The target was the [ribosomal protein bS18]-alanine N-acetyltransferase of Fusobacterium.

Target sequence: MGIVYDIDVKILEELEKKCFPNSAYTINQLEEIISDKEKYQILAVSDKNIIKGYIILFDNSESLEIMKIGTLVEYRRQGIGKILIDEISKMKRNIFLEVRESNSAREFYKSCGFEEVGKRKNYYPDTKEAAIIMVKNF

Starting minibinder: MLEFLKEIAYDKKGRRLSEEKVEEAKRYVDEIVEKLKKKHAGDIVAVWMLLHARRVFSEYLNLRRDVPEDGPVSEEDREEARNAFEVLVEYA

In silico complex, binder last:
């Protein structure tokens, strides 16, 4: 099991659709992300040529942001998300993310060393729920 | 500069903006965010909020440039733009 740093845009599109069926990036958005190496990095966990999970990072020059982190349902509860977060933590830069207030992933992020640092009321248009802002320092 | 951005963020129709207006709005957002980033230096949450707001608003400006003349931007995208604008106001 290892980390790969480039994935084909069609593979990434399939991962997005499987992990985020209601909020997947479009193929055009993914092409822009893959082409912009200055601002975006994509990492995936590969095992025997099978992609089990992935992360899309954005670099705003001051910190990193997790735009997407996904694990295919058949590989969940195998620590794939933690492997991805541990890998990006080696960059030793503050890592931010936003998550829906109702999203149970908040506990996963806390277990990875993230702290809740802010709340944006009425942020998500579909549910009007808040966004919770989390950071892992260093 | 905030009034100019406010008019764009609160435009109920979300119709196409000219390239000139988009470029002017982007310059204003960049200028405001850089000033506020310095004002709030050392507050990593505030800095992230400001940079995040710049990205969101800039993406909205691209949408407003690229829509067909009367093909409106969604309410969801307009709400995100308003939220980004309000971050700039909050930290002003």
């Amino acid at each position: 099991m290892g980390i790969v740093y480039d994935i084909d845009v069609k593979i990434l599109e399939e991962l997005e659709k499987k992990c985020f069926p209601n909020s997947a990036y479009t193929i055009n958005q993914l092409e822009e992300i893959i082409s912009d190496k200055e601002k975006y990095q994509i990492l995936a966990v590969s095992d025997k040529n099978i992609i089990k999970g992935y992360i899309i990072l954005f670099d705003n020059s001051e910190s990193l942001e997790i735009m997407k982190i996904g694990t295919l349902v058949e590989y969940r509860r195998q620590g794939i998300g933690k492997i991805l977060i541990d890998e990006i933590s080696k960059m030793k830069r503050n890592i931010f993310l936003e998550v829906r207030e109702s999203n149970s992933a908040r506990e996963f992020y806390k277990s990875c060393g993230f702290e809740e640092v802010g709340k944006r009321k009425n942020y998500y248009p579909d549910t009007k729920e808040a966004a919770i802002i989390m950071v892992k320092n260093f | 500069m905030l009034e100019f951005l406010k008019e764009i963020a609160y435009d109920k129709k979300g119709r196409r903006l000219s390239e000139e207006k988009v470029e002017e709005a982007k310059r204003y957002v960049d200028e405001i965010v850089e000033k506020l980033k310095k004002k709030h230096a050392g507050d990593i949450v505030a800095v992230w909020m400001l940079l995040h707001a710049r990205r969101v608003f800039s993406e909205y400006l691209n949408l407003r440039r690229d829509v067909p003349e009367d093909g409106p931007v969604s309410e969801e995208d307009r709400e995100e733009a308003r939220n980004a604008f309000e971050v700039l106001v909050e930290y002003a």

All structures and binding effects here are computed estimates, which only experiments could confirm.

The first step made the swaps W48M, N83I and V87W, and predicted binding was far weaker. In the starting binder, Trp48 on the third helix had rested against the target's Glu65, Phe96, Glu98 and Ile133, while positions 83 and 87 on the fourth only grazed the surface. Losing that broad ring may have mattered, but the variant could not be placed reliably, so the cause remained open.

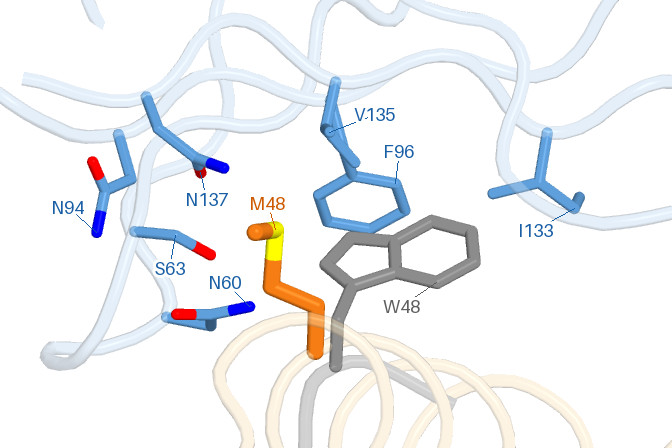
W48M near the target's Phe96 and Ile133, with the old side chain gray, the new one orange and target residues blue. The close-ups each come from a single predicted structure, whose polar contacts are dashed; the text counts only contacts that most of the models share.

Next, L51F, R55L and E90N scored far below the starting design. The binder's Arg55, on the third helix, had lain against the target's Phe58 and Met67 and formed a salt bridge with Glu65, while its Glu90 had paired with the target's Arg120. Neutral replacements could not keep those charge pairs, which may explain why no dependable binding arrangement emerged.

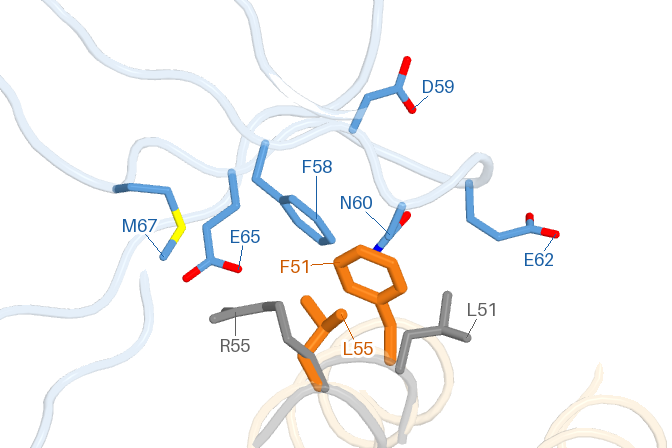
L51F and R55L, laid onto the earlier design's pose, near the target's Phe58, Glu62, Glu65 and Met67.

With I44L, L51V, E76R and E90D, predicted affinity decreased sharply. The binder's Leu44 still met the target's Phe96, but the shorter Val51 no longer reached the target's Glu62, and Asp90 only brushed its Arg120. The binder also lost position 76's contact with the target's Pro125 and His52's hydrogen bond to the target's Glu98. Several small losses probably added up.

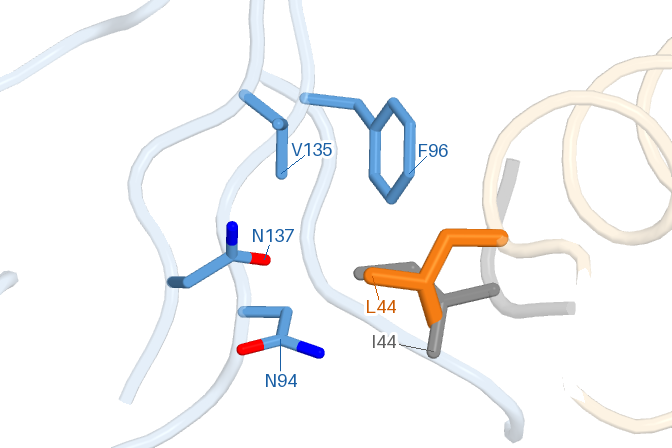
I44L beside the target's Phe96.

The combination L51D, E59D and N83Y scored far below the start too. The binder's new Tyr83 settled against the target's Arg120 and Tyr123, but Asp51 brought a negative charge close to the target's Glu62, where leucine had packed. Repulsion was a plausible contributor, and position 59 made no lasting contact in either form.

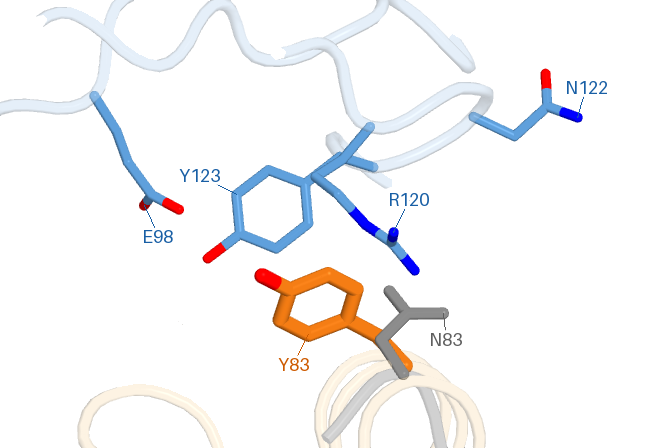
N83Y beside the target's Arg120 and Tyr123.

After L51F, E59N, N83R and E90N, predicted binding was weaker. The binder's Phe51 kept leucine's partners, and its Arg83 hydrogen-bonded to the backbone of the target's Asn122. However, the salt bridge to the target's Arg120 disappeared, and the binder's His52 now touched that arginine while losing its hydrogen bond to the target's Glu98. Those losses may have outweighed the gains.

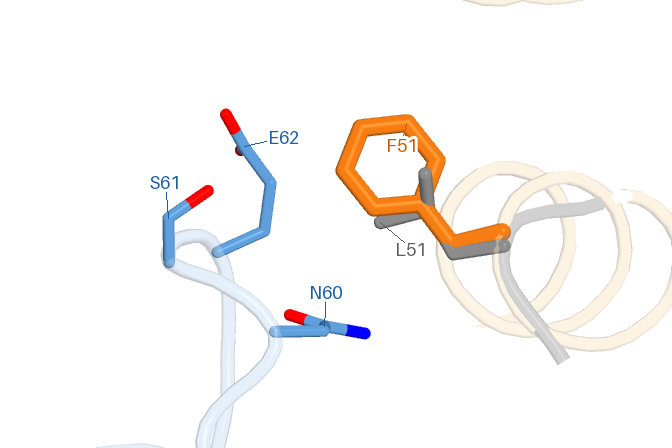
L51F beside the target's Asn60 and Glu62.

The next step introduced W48F, M49Q and H52R along the third helix, and predicted affinity increased. The binder's Phe48 kept tryptophan's partners with a smaller ring, and Gln49 hydrogen-bonded to the target's Arg120, which methionine had only leaned against. Arg52, longer than histidine and reliably positive, formed salt bridges with the target's Glu65 and Glu98 and a hydrogen bond with its Tyr123. That charge match was an attractive explanation, although no swap was tested alone. All three were carried forward in the best design so far.

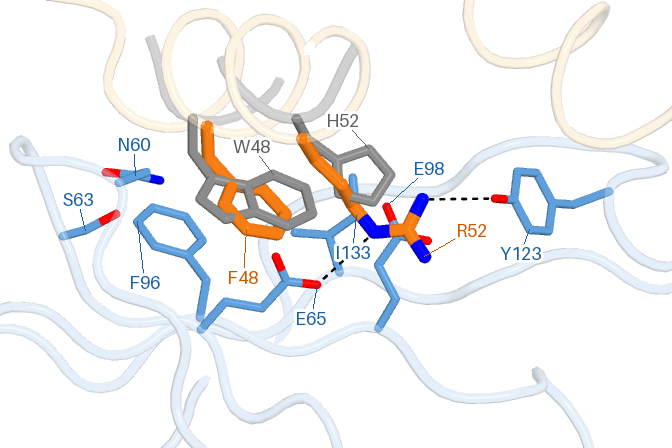
W48F and H52R among the target's Glu65, Phe96, Glu98 and Tyr123.

On that background, K37L, F48W and L51F made predicted binding much weaker. Leucine removed the salt bridge from Lys37, on the binder's second helix, to the target's Glu62. The larger side chains at 48 and 51 kept the same partners, but the binder's Arg55 lost touch with the target's Met67, perhaps because of the added bulk nearby.

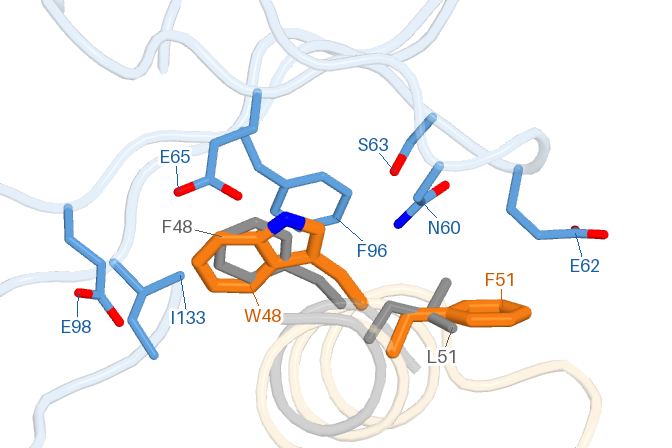
F48W and L51F near the target's Asn60, Glu62 and Phe96.

Swapping in F48L, R52E and N83I brought a large decrease in predicted affinity. The binder's Glu52 faced the target's Glu65 and Glu98 with their own charge, presumably turning attraction into repulsion. Leu48 retained only the target's Phe96, and binder positions 44 and 47 lost their packing, while Ile83 touched the target's Tyr123 as asparagine had.

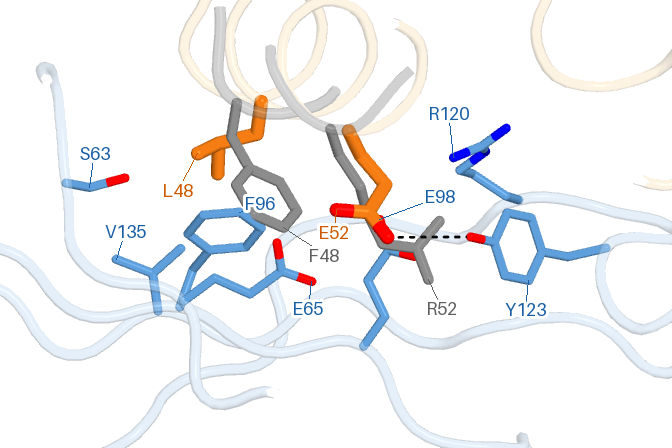
F48L and R52E near the target's Glu65, Phe96 and Glu98.

A variant with K37R, V47A, L51F and E90G scored far below the best design so far. The binder's Arg37 preserved the salt bridge to the target's Glu62, and Phe51 still lay against that residue, but the small Ala47 hardly reached it. Gly90 gave up the pairing with the target's Arg120 and, being flexible, may also have loosened the end of the fourth helix.

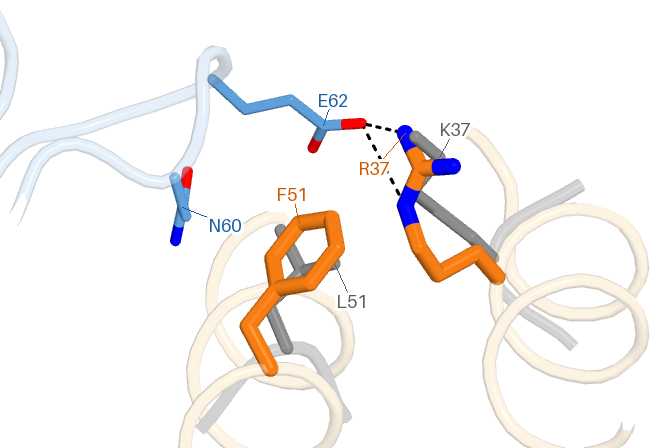
L51F and K37R beside the target's Asn60 and Glu62.

Then came K37R, F48R, E59N and E80F, and predicted binding was far weaker. No trustworthy placement was found, leaving no new contacts to examine. Binder positions 59 and 80 had made little or no contact, so one suspect was the exchange of Phe48 for a charged side chain beside the target's hydrophobic Phe96 and Ile133.

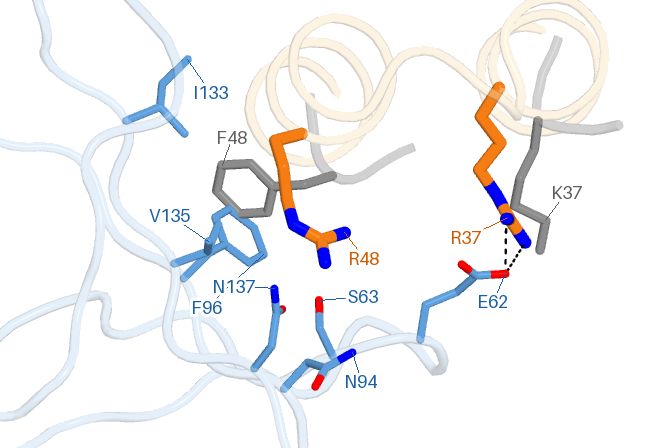
F48R and K37R with the target's Glu62, Phe96 and Ile133.

With F48A, L51A, R52K and E90R, predicted affinity decreased steeply. The binder shifted on the target, and its alanines kept only part of the earlier packing. Lys52 still paired with the target's Glu65 and Glu98, though without the hydrogen bond to Tyr123, while the binder's Arg90 set a positive charge beside the target's Arg120. Keeping a positive charge at 52 was apparently not enough to offset the rest.

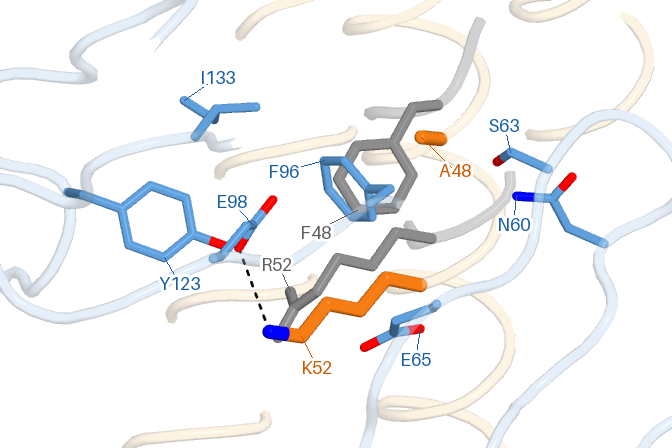
R52K and F48A near the target's Glu65, Phe96 and Glu98.

The pair L51Y and E80Q scored below the best design so far. The binder's Tyr51 met the target's Asn60 and Glu62 as leucine had, and position 80, previously free, gained a hydrogen bond to the target's Tyr123. These contacts did not explain the decline.

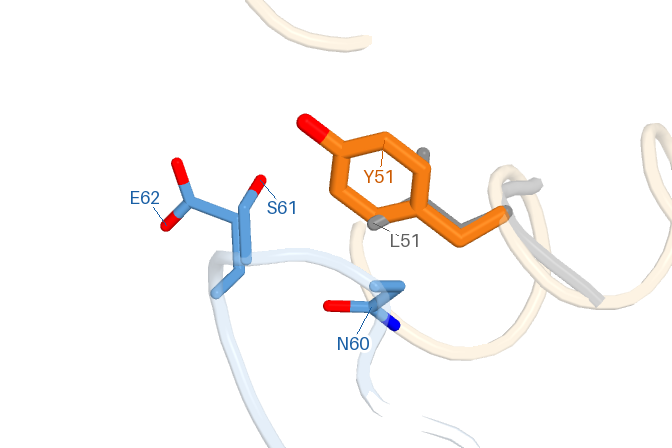
L51Y beside the target's Asn60 and Glu62.

Following F48S, R52Y and E59L, predicted binding was much weaker. The variant found no reliable seat on the target. Serine lacked the ring that had covered the target's Phe96 and Ile133, and tyrosine lacked the charge that had matched its Glu65 and Glu98, so the binder had probably lost neighboring anchors together.

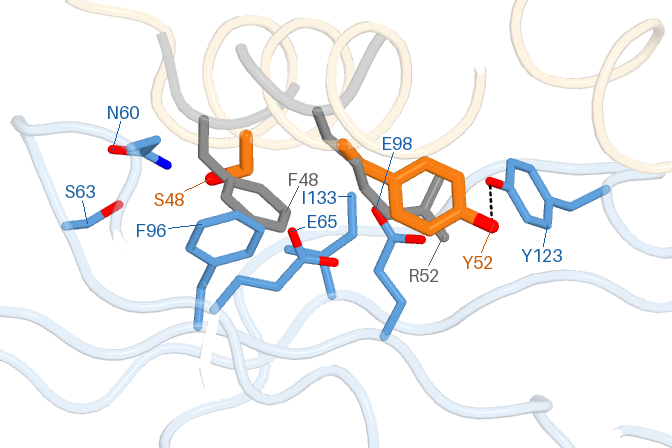
R52Y and F48S with the target's Glu65, Phe96, Glu98 and Ile133.

When E59V, N83T and V87Y were made, predicted affinity decreased. The binder's Thr83 stayed against the target's Tyr123, and Tyr87 added a hydrogen bond to valine's packing against the target's Arg120. Position 59 lost only a glancing touch with the target's Tyr40, so the contacts offered no clear reason.

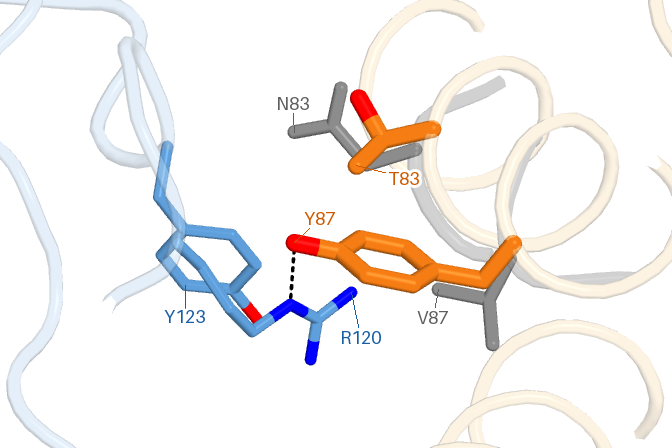
V87Y and N83T beside the target's Arg120 and Tyr123.

The set F48E, L51E, V67A and E79A gave weaker predicted binding. The binder's new glutamates at 48 and 51 sat near the target's Glu65 and Glu62 respectively, probably unfavorably, and position 48 kept its packing only with the target's Phe96. The binder's Ala79 still touched the target's Pro125, and Gln49 gained a hydrogen bond to the target's Glu98. Why this cost less than the earlier steps that removed Phe48 was unclear.

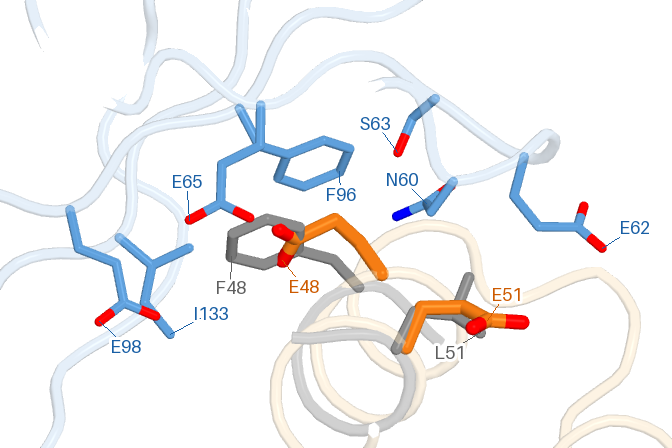
F48E and L51E near the target's Glu62, Glu65 and Phe96.

On the fourth helix, E76W and D77F together scored above the best design so far. Neither acidic residue had held a steady contact in that design, whereas Trp76 lay against the target's Ser23, Tyr124 and Pro125, and Phe77 against its Tyr25. The large rings probably helped by covering more of these loops. The binder's Leu63 also reached the target's Gln29, and its Arg65 paired with the target's Glu32, although its Asp66 came near that same acid. Both swaps were kept.

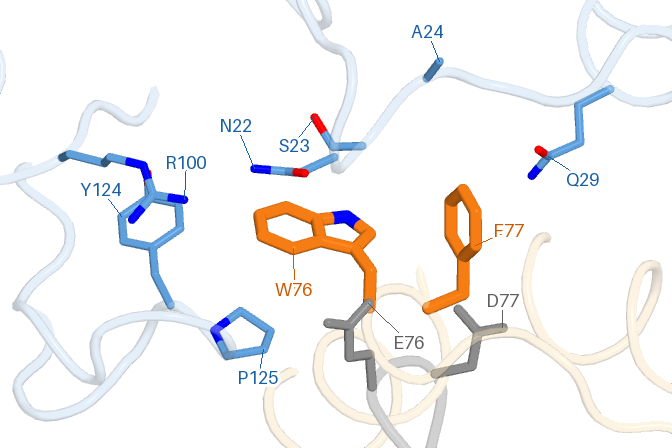
E76W and D77F near the target's Ser23, Gln29, Tyr124 and Pro125.

From there, G14A, Y28F, I44E and L51H increased predicted affinity. The binder's His51 kept leucine's packing against the target's Asn60 and Glu62 and added a hydrogen bond to Glu62, a plausible advantage at this polar loop. Glu44 still rested on the target's Phe96, while binder positions 14 and 28 had no steady contact with the target. Elsewhere, the binder's Phe48 reached the target's Leu97, and its Asn62 and Asp70 hydrogen-bonded to the target's Glu32 and Asn28 respectively. Its Val47 lost its packing, and its Gln49 lost the bond to the target's Arg120. No single swap could be credited, and all four were retained.

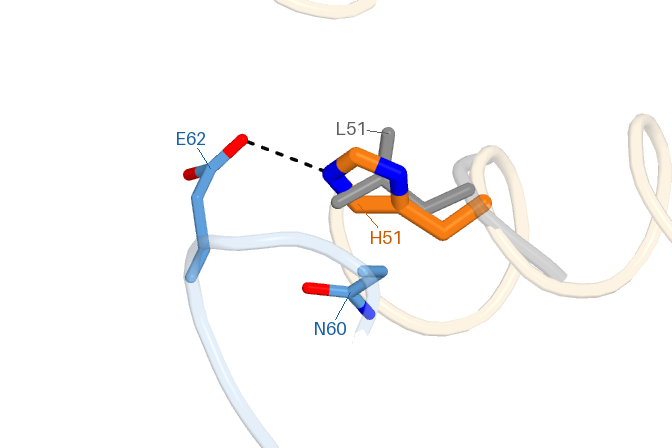
L51H beside the target's Asn60 and Glu62.

That design was the best overall and scored far above the start, carrying G14A, Y28F, I44E, W48F, M49Q, L51H, H52R, E76W and D77F.

Final sequence: MLEFLKEIAYDKKARRLSEEKVEEAKRFVDEIVEKLKKKHAGDEVAVFQLHRARRVFSEYLNLRRDVPEDGPVSEWFREEARNAFEVLVEYA

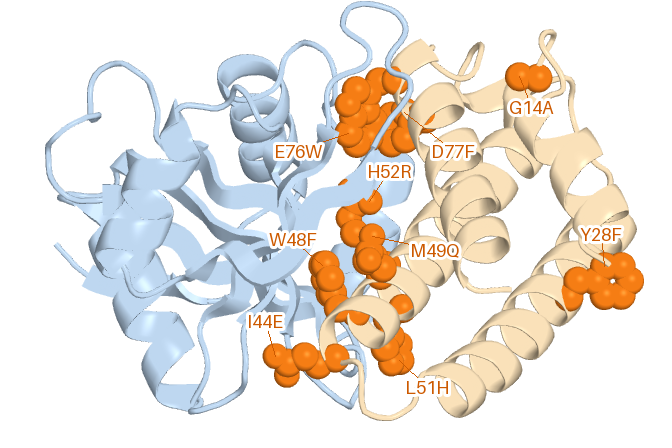
The whole final complex, with the target pale blue, the binder pale orange and side chains that differ from the start as orange spheres.

Taken together, the predictions favored a binder whose third helix carried the interface. That meant phenylalanine at 48 against the target's Phe96 and Ile133, arginine at 52 for its Glu65 and Glu98, and arginine at 55 for its Glu65, Phe58 and Met67. The target's Glu62 was best matched by a positive side chain at binder position 37 and a hydrogen-bonding histidine at 51. On the fourth helix, the predictions favored aromatic rings at 76 and 77 against the target's loop around Ser23 and Tyr25. Glutamate was also retained at 90, although its salt bridge was absent from the final model.

The predictions disfavored acids at binder positions 48, 51 and 52, a positive charge at 90, and loss of the ring at 48. Variants with phenylalanine or tyrosine at 51 always scored below their parent, as did those that altered 83 or 87, even when they gained hydrogen bonds. Because every step combined swaps, each of these preferences remained an inference about an individual position.